# Mutations in a minibinder against a Nitrospirota SCP2 domain-containing protein

The binder covered a largely helical surface of its target, an SCP2 domain-containing protein from Nitrospirota, where exposed hydrophobic side chains lay beside several charged ones.

Target sequence: MKTEELERWLARVPKGKKKMPALKGVRGEIKFEAEDGAGSDFQRVEEVACLRIEEGEVELTNHCDQAQAVLVCDSKAEVARLLRGEAHPMVEVLQGRIAAQGDLELALRVILDLRGGSPFAEQKGVRKEKTK

Starting binder, 86 residues: MSEEDRKLFSQLISVIKVMLEEYPLEELSPEEQEIFLEEIEKYRDDPEIIREIRKILLKPVEDISSENALKMRKEIMEALKKKAEQ

In silico complex, binder last:
Amino acid sequence: MKTEELERWLARVPKGKKKMPALKGVRGEIKFEAEDGAGSDFQRVEEVACLRIEEGEVELTNHCDQAQAVLVCDSKAEVARLLRGEAHPMVEVLQGRIAAQGDLELALRVILDLRGGSPFAEQKGVRKEKTK
Amino acid sequence: MSEEDRKLFSQLISVIKVMLEEYPLEELSPEEQEIFLEEIEKYRDDPEIIREIRKILLKPVEDISSENALKMRKEIMEALKKKAEQ
């Protein structure tokens, strides 16, 4: 998927709460930041999204009140891949495509659960086998 | 030892902890998991071991699975044992 498509998806992903039973028993906020694509460090980092988790529900917002973990991603496209459940967070960390501050274990577990089925991912697409 | 190496070690420990929880090896008890992590901790100041563990965890996969988690644990333990024998 092209970078521009992922960034457009991220800008348009539905706001609001969604059910995610896999995260029952998890509570917290994970902040997603993205580098400005030029490979610059913290000087060009943008806050992109906040994943709020409570009682088996998740919500995307623009700001975290008190993030337990911060994932600094190489790009907005990387943020989108993580939220869509299309990236393996442990591989991304080890490859250096994301860096974590705070409670990395929480962040890794949450993103792994998104890989098992992201409530933010769209089902339609180029595969065409799942037309509603 | 560099700041990058310390960050890498911290990341490796977190990755391994999550790997053990999310890809449970059947008979691996919580005690056995703790012993494994404690063995790795003994080498927190050894950049060669830290980089070798990273290589093992990244070995040809864009995906980590239950099948390769067992193999990765075994390979990590062999690397630590070999280093201890030096």
């Amino acid at each position: 998927m092209k970078t521009e498509e992922l960034e457009r998806w991220l800008a348009r992903v539905p706001k609001g709460k969604k059910k995610m039973p896999a995260l029952k028993g998890v509570r917290g906020e994970i902040k997603f930041e993205a580098e400005d694509g030029a490979g610059s460090d913290f000087q060009r980092v943008e806050e992109v999204a906040c994943l709020r988790i409570e009682e088996g529900e998740v919500e995307l917002t623009n700001h975290c009140d008190q993030a337990q973990a911060v994932l600094v991603c190489d790009s907005k496209a990387e943020v989108a891949r993580l939220l869509r459940g299309e990236a393996h967070p442990m591989v991304e960390v080890l490859q250096g495509r994301i860096a974590a501050q705070g409670d990395l274990e929480l962040a890794l577990r949450v993103i792994l659960d998104l890989r098992g089925g992201s409530p933010f991912a769209e089902q339609k697409g180029v595969r065409k086998e799942k037309t509603k | 030892m560099s700041e990058e190496d310390r960050k890498l070690f911290s990341q490796l420990i977190s990755v391994i902890k999550v790997m053990l929880e999310e890809y449970p090896l059947e008979e691996l008890s919580p005690e056995e998991q703790e012993i494994f992590l404690e063995e790795i901790e003994k080498y927190r100041d050894d950049p060669e071991i830290i980089r070798e563990i990273r290589k093992i965890l990244l070995k040809p996969v864009e995906d980590i699975s239950s099948e390769n988690a067992l193999k990765m644990r075994k390979e990590i333990m062999e690397a630590l044992k070999k280093k201890a024998e030096q």

All structures and effects on binding described here were computed from models of the interface, and none was measured.

At the start, binder helix 1 lay across target M90, V93, L94, L104 and L108, with salt bridges to E105 and R109. Binder helix 3 met target L94 and Q95, and the following loop reached H88, M90, R97 and R115. Each variant was made from, and compared with, the best design so far, called the working design. Mutated positions always refer to the binder.

## D to N at position 45 and D to E at position 63

With N45 and E63, predicted affinity fell sharply, and the binder could no longer be placed reliably. D45 had made no lasting contact with the target, while D63 had formed a salt bridge with target R115. Glutamate keeps that negative charge, so the contacts did not explain the loss. The starting binder remained the working design.

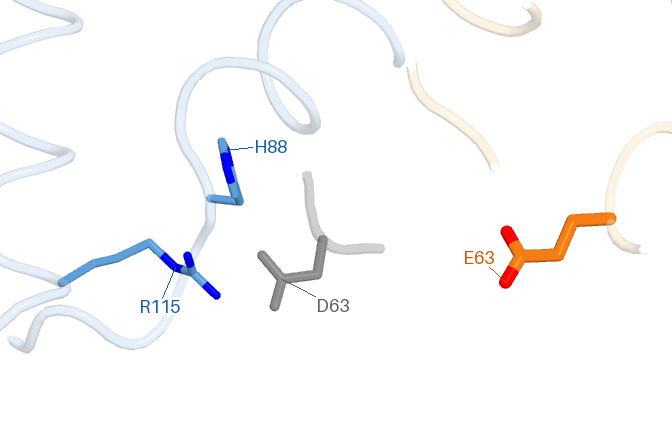
D to E at position 63, overlaid on the earlier pose near target H88 and R115, with the old side chain gray, the new one orange and target residues blue. The close-ups each come from a single predicted structure, whose polar contacts are dashed; the text counts only contacts that most of the models share.

## V to A at position 18 and E to D at position 21

The variant carrying A18 and D21 was a much poorer predicted binder, with no dependable pose. V18 had nestled against target M90, E105, L108 and R109, and E21 had paired with R109. Shortening both side chains may have opened a cavity and strained the salt bridge, though their effects could not be separated. Neither mutation was kept.

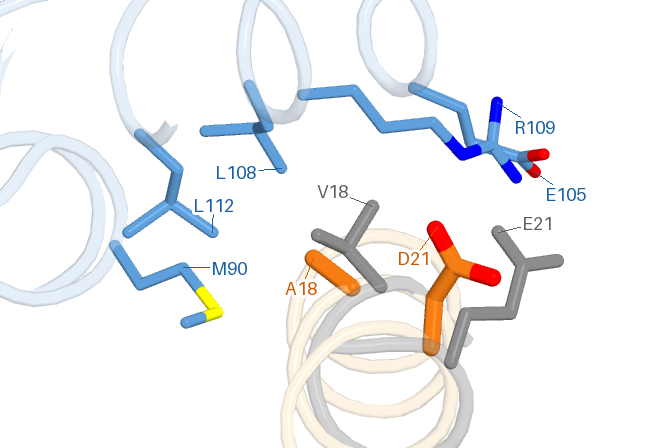
V to A at position 18 and E to D at position 21, overlaid on the earlier pose near target M90, E105, L108 and R109.

## E to A at position 85

Alanine at 85 left predicted affinity essentially unchanged. Neither side chain engaged the target from the end of helix 4, although binder Q11 lost its contact with target L104 in this model. The working design kept E85.

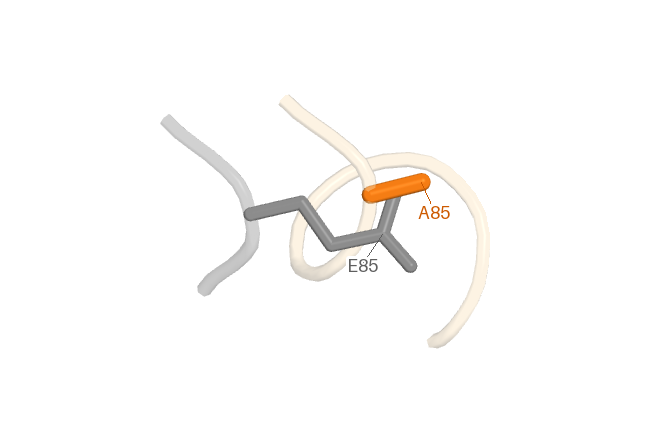
E to A at position 85, with no target residue close enough to draw.

## E to R at position 41 and K to E at position 59

Introducing R41 and E59 made the modelled interaction far weaker and its geometry uncertain. Neither E41, in helix 2, nor K59, in helix 3, had touched the target consistently. The charge reversals might have disturbed the binder's own fold, but the interface offered no explanation. Both were discarded.

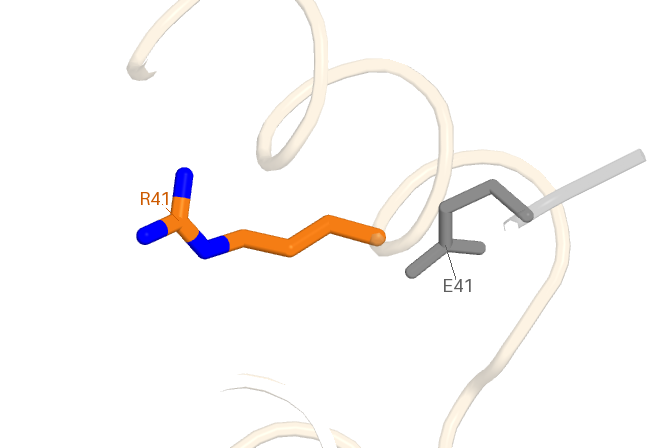
E to R at position 41, overlaid on the earlier pose, with no target residue close enough to draw.

## L to I at position 12

Predicted affinity rose with isoleucine at 12. Both residues only grazed target L94 from helix 1, and binder R54 stopped packing against L94, so no new contact accounted for the gain. The differently branched side chain may have adjusted packing within the binder. This variant became the working design.

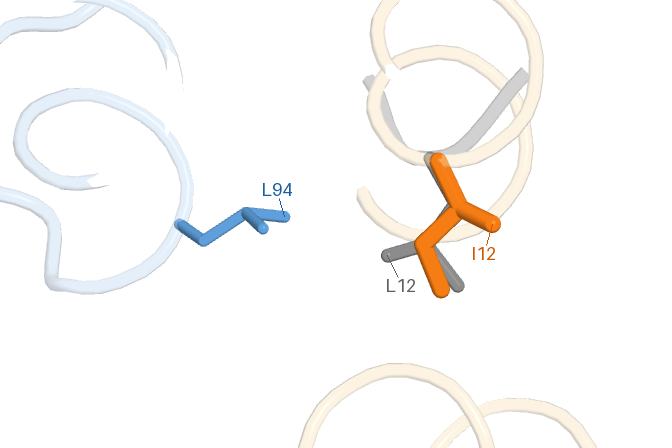
L to I at position 12, beside target L94.

## R to Y at position 54

Tyrosine at 54 gave about the same predicted affinity. Like arginine, it reached from helix 3 to hydrogen-bond with the backbone of target L94, and it also rested against that residue. Meanwhile, binder L58 lost contact with target V91 and Q95, which may have offset the added packing. R54 was retained.

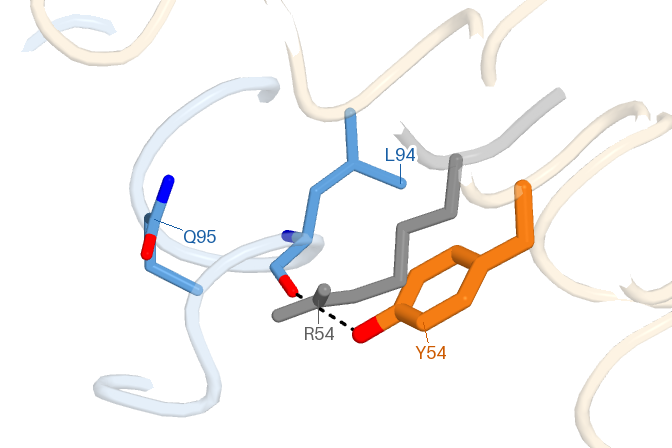
R to Y at position 54, beside target L94 and Q95.

## V to I at position 61 and S to Q at position 65

With I61 and Q65, predicted affinity was much lower, and no trustworthy pose emerged. Both positions lay in the loop after helix 3, and neither had held a steady contact with the target. Larger side chains might have reshaped the loop, but the contacts left the cause open. The pair was not carried forward.

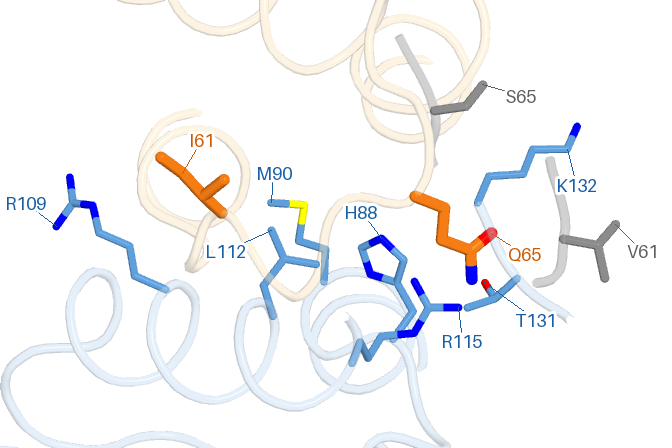
V to I at position 61 and S to Q at position 65, overlaid on the earlier pose near target H88, M90, L112 and R115.

## Q to N at position 11 and D to E at position 63

The combination of N11 and E63 strengthened the modelled interaction. Q11 had lain against target V93 alone, whereas the shorter asparagine met both V93 and L104. E63 preserved the salt bridge to target R115, so glutamate was tolerated here despite its earlier result alongside N45. The added packing may have helped, although neither mutation was tested alone. Both entered the working design.

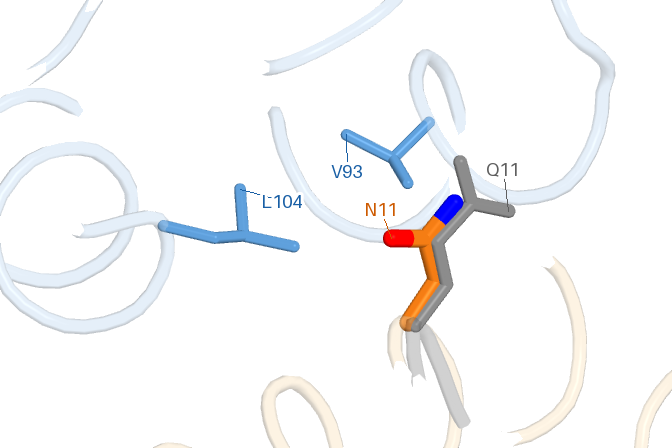
Q to N at position 11, beside target V93 and L104.

## L to F at position 57 and S to T at position 65

Predicted affinity dropped steeply with F57 and T65. Phenylalanine lay against target L94 as leucine had, and position 65 stayed clear of the target. Elsewhere, binder N11 gained a hydrogen bond to the backbone of target A100, and binder V15 and I64 reached target V93 and V91, respectively. However, binder R54 lost its hydrogen bond to target L94, and binder L58 lost target V91. The bulkier ring may have shifted the binder into a less favorable fit. The variant was set aside.

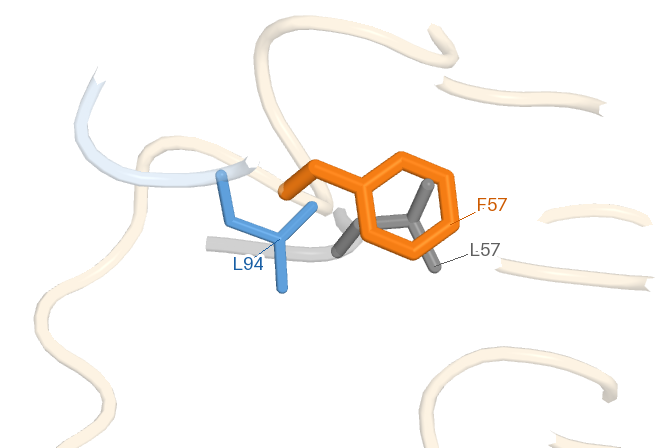
L to F at position 57, beside target L94, with the old binder overlaid on the new pose.

## I to M at position 64 and S to N at position 65

M64 and N65 together made little difference to predicted affinity. I64 had packed against target H88 and M90, while methionine only brushed H88. Asparagine, like serine, made no persistent contact. The thinner packing carried no evident net cost, and the working design stayed as it was.

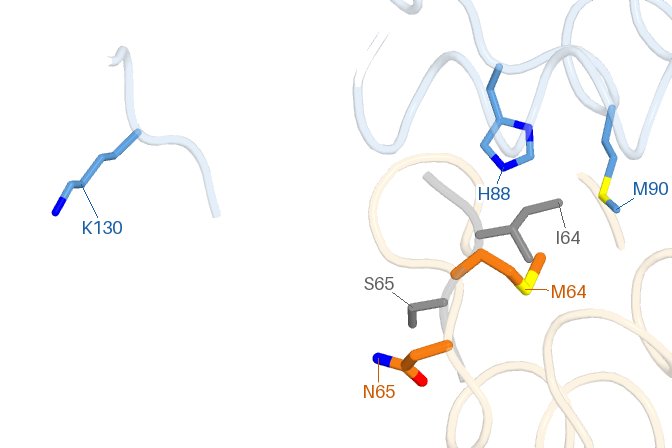
I to M at position 64 and S to N at position 65, near target H88, M90 and K130.

## N to I at position 11 and S to T at position 65

The variant with I11 and T65 was a far poorer predicted binder and lacked a reliable pose. N11 had rested on target V93 and L104, while S65 had been out of contact. Isoleucine might seem suited to those hydrophobic neighbors, but its branched shape may have fitted badly, and T65 could also have contributed. Neither was adopted.

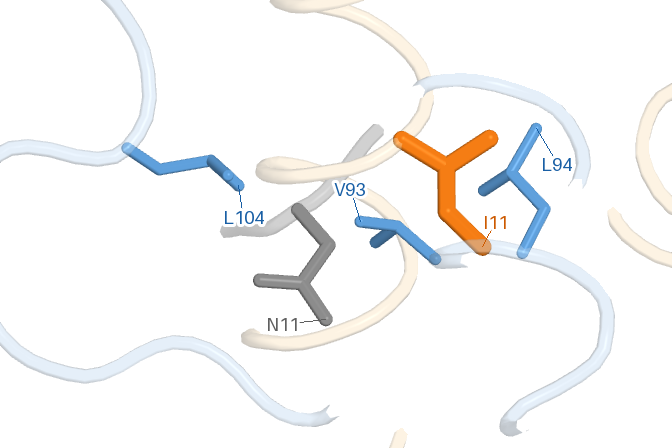
N to I at position 11, overlaid on the earlier pose near target V93, L94 and L104.

## V to F at position 15 and L to N at position 58

F15 with N58 greatly weakened the modelled interaction and left the binder's placement in doubt. V15 had sat against target M90 and L94, and L58 against target V91, L94 and Q95. A large ring could have crowded the first site, while a polar amide would have covered the second poorly. Both mutations were dropped.

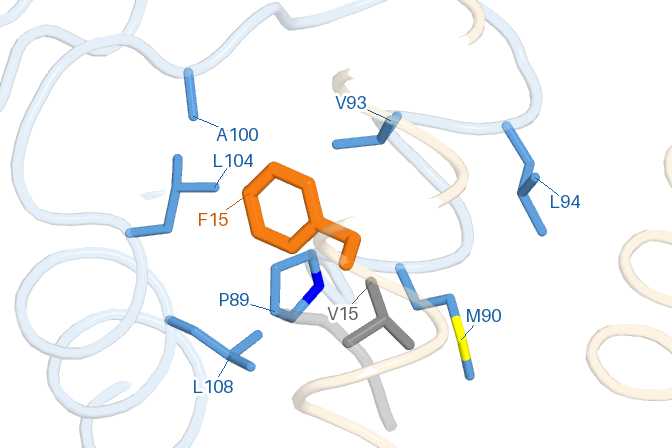
V to F at position 15, among target M90, V93, L94 and L108.

## V to A at position 15 and E to Q at position 62

Predicted affinity was far lower with A15 and Q62, and the pose was unresolved. E62 had only skimmed target H88 and R115, making lost packing between binder V15 and target M90 and L94 the likelier cause. Together with the phenylalanine variant, this suggested a site sized for valine, although both variants carried a second mutation. The working design was unchanged.

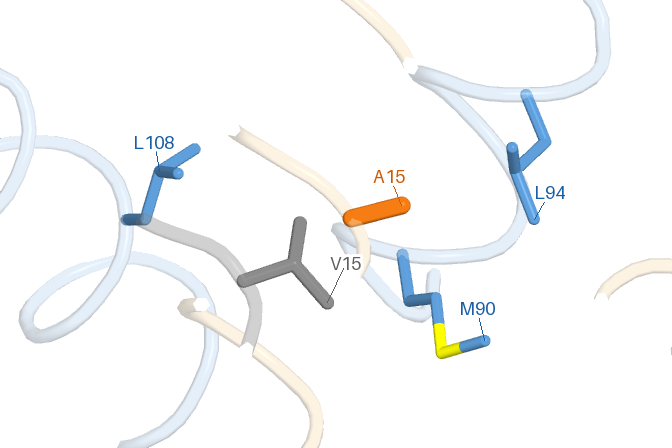
V to A at position 15, near target M90, L94 and L108.

## E to K at position 22

Lysine at 22 by itself caused a large fall in predicted affinity, with no credible pose. E22, in helix 1, had lain near the like-charged target D113 but formed a salt bridge with target K132. Reversing its charge probably replaced that attraction with repulsion, outweighing any benefit near D113. E22 stayed.

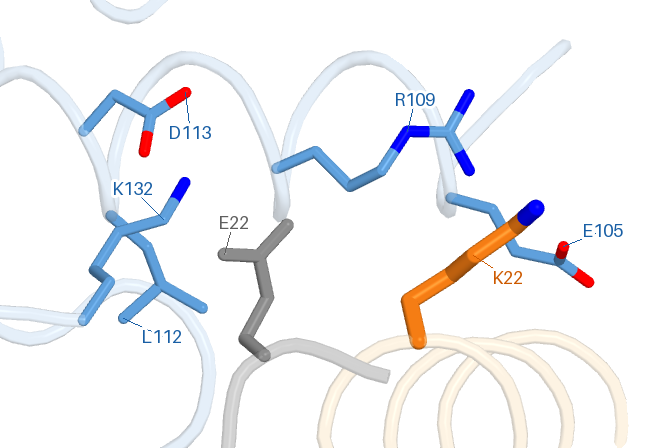
E to K at position 22, overlaid on the earlier pose near target R109, D113 and K132.

## M to P at position 1 and I to M at position 64

Predicted affinity was higher with P1 and M64. Position 1 remained away from the target. Methionine exchanged the closer packing of I64 on target H88 and M90 for light contacts with H88, M90 and L112. Binder V61 gained a backbone hydrogen bond to target H88 and packed against M90, while binder L58 lost target V91. The loop may have settled more favorably, but M64 had brought no gain alongside N65 and could not be credited alone. Both mutations joined the working design.

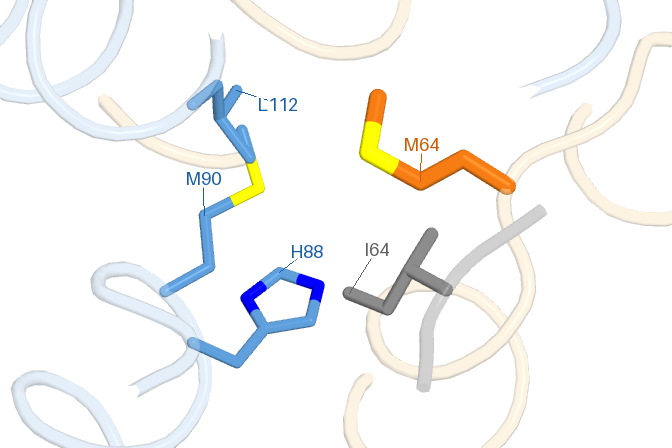
I to M at position 64, near target H88, M90 and L112.

## S to T at position 65 and A to I at position 69

With T65 and I69, the modelled interaction was about as strong as before. Neither the loop position nor the helix 4 position engaged the target before or after, though binder M19 gained packing against target M90. This tolerance of T65 suggested that F57 and I11 had driven the earlier losses. The variant was not taken forward.

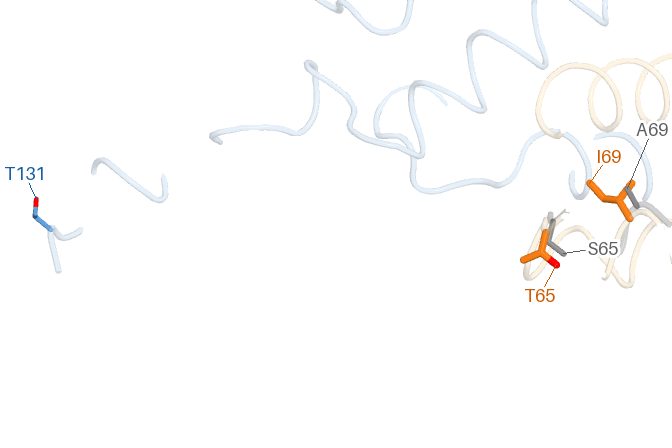
S to T at position 65 and A to I at position 69, near target T131.

## L to H at position 57 and E to K at position 62

H57 and K62 lowered predicted affinity markedly, leaving no well-defined pose. L57 had packed against target L94, and E62 against target V91. Histidine, like phenylalanine, may have fitted poorly where leucine sat, and the charge reversal in the loop could have added to the loss. Both were rejected.

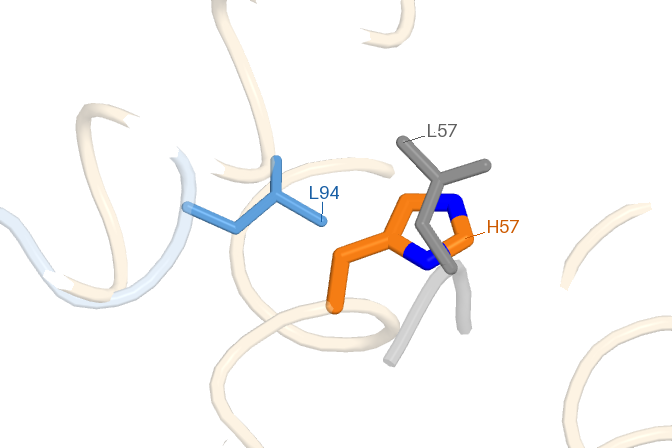
L to H at position 57, overlaid on the earlier pose beside target L94.

## M to W at position 19 and P to H at position 60

The variant bearing W19 and H60 was a better predicted binder. Tryptophan, like methionine, made only slight contact with target M90, and neither residue at 60 engaged the target. Binder L58 regained its packing against target V91. Replacing proline may have relaxed the end of helix 3, but the two mutations were not separated. Both were kept.

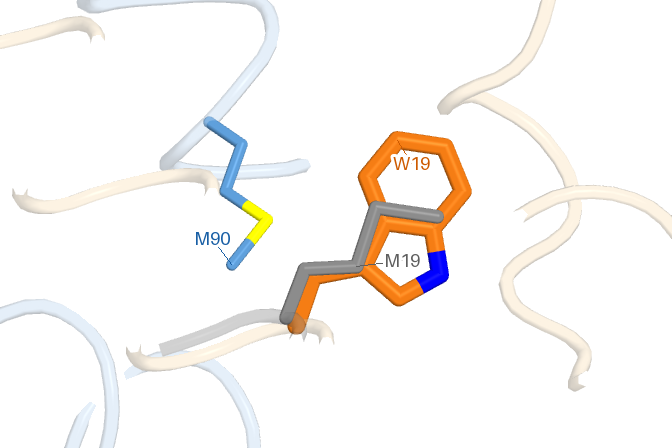
M to W at position 19, beside target M90.

## The final design and the target's preferences

That variant was the best overall, with a confidently modelled interface and much higher predicted affinity than the starting binder. It differed from the start at P1, N11, I12, W19, H60, E63 and M64.

Final binder sequence: PSEEDRKLFSNIISVIKVWLEEYPLEELSPEEQEIFLEEIEKYRDDPEIIREIRKILLKHVEEMSSENALKMRKEIMEALKKKAEQ

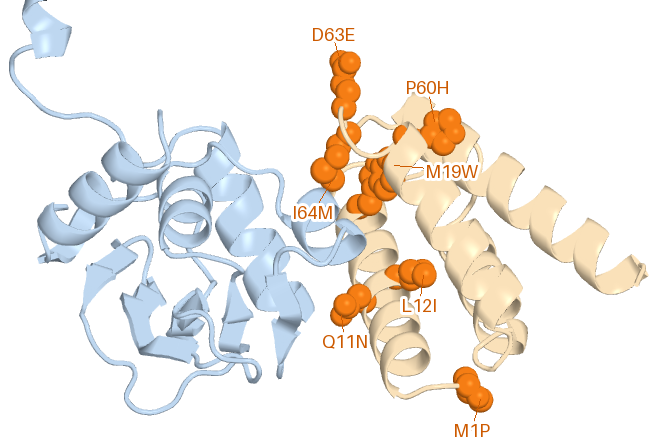
The final complex, with the target pale blue, the binder pale orange and side chains that differ from the start shown as orange spheres.

The predictions favored aliphatic side chains of moderate size over the target's hydrophobic patch. Binder V15 and V18 covered target M90, with V15 also meeting L94 and V18 meeting L108. Binder L57 and L58 lay against target L94, with L58 extending to V91 and Q95. In the loop, binder V61 and M64 packed on target M90, and the V61 backbone hydrogen-bonded to target H88.

Around this patch, the models favored small polar residues, binder N11 and S14, near target L104, and complementary charges, with binder K17 facing target E105 and binder E21 facing target R109. Position 54 accepted arginine or tyrosine, each hydrogen-bonding to the backbone of target L94. Glutamate was strongly preferred to lysine at 22, although its salt bridge was not among the final contacts.

The predictions argued against shrinking V15 or V18, placing rings at 15 or 57, making 58 polar and putting isoleucine at 11, though each of these inferences rested on paired mutations. Positions away from the target were not always safe to change either, as the charge reversals at 41 and 59 showed.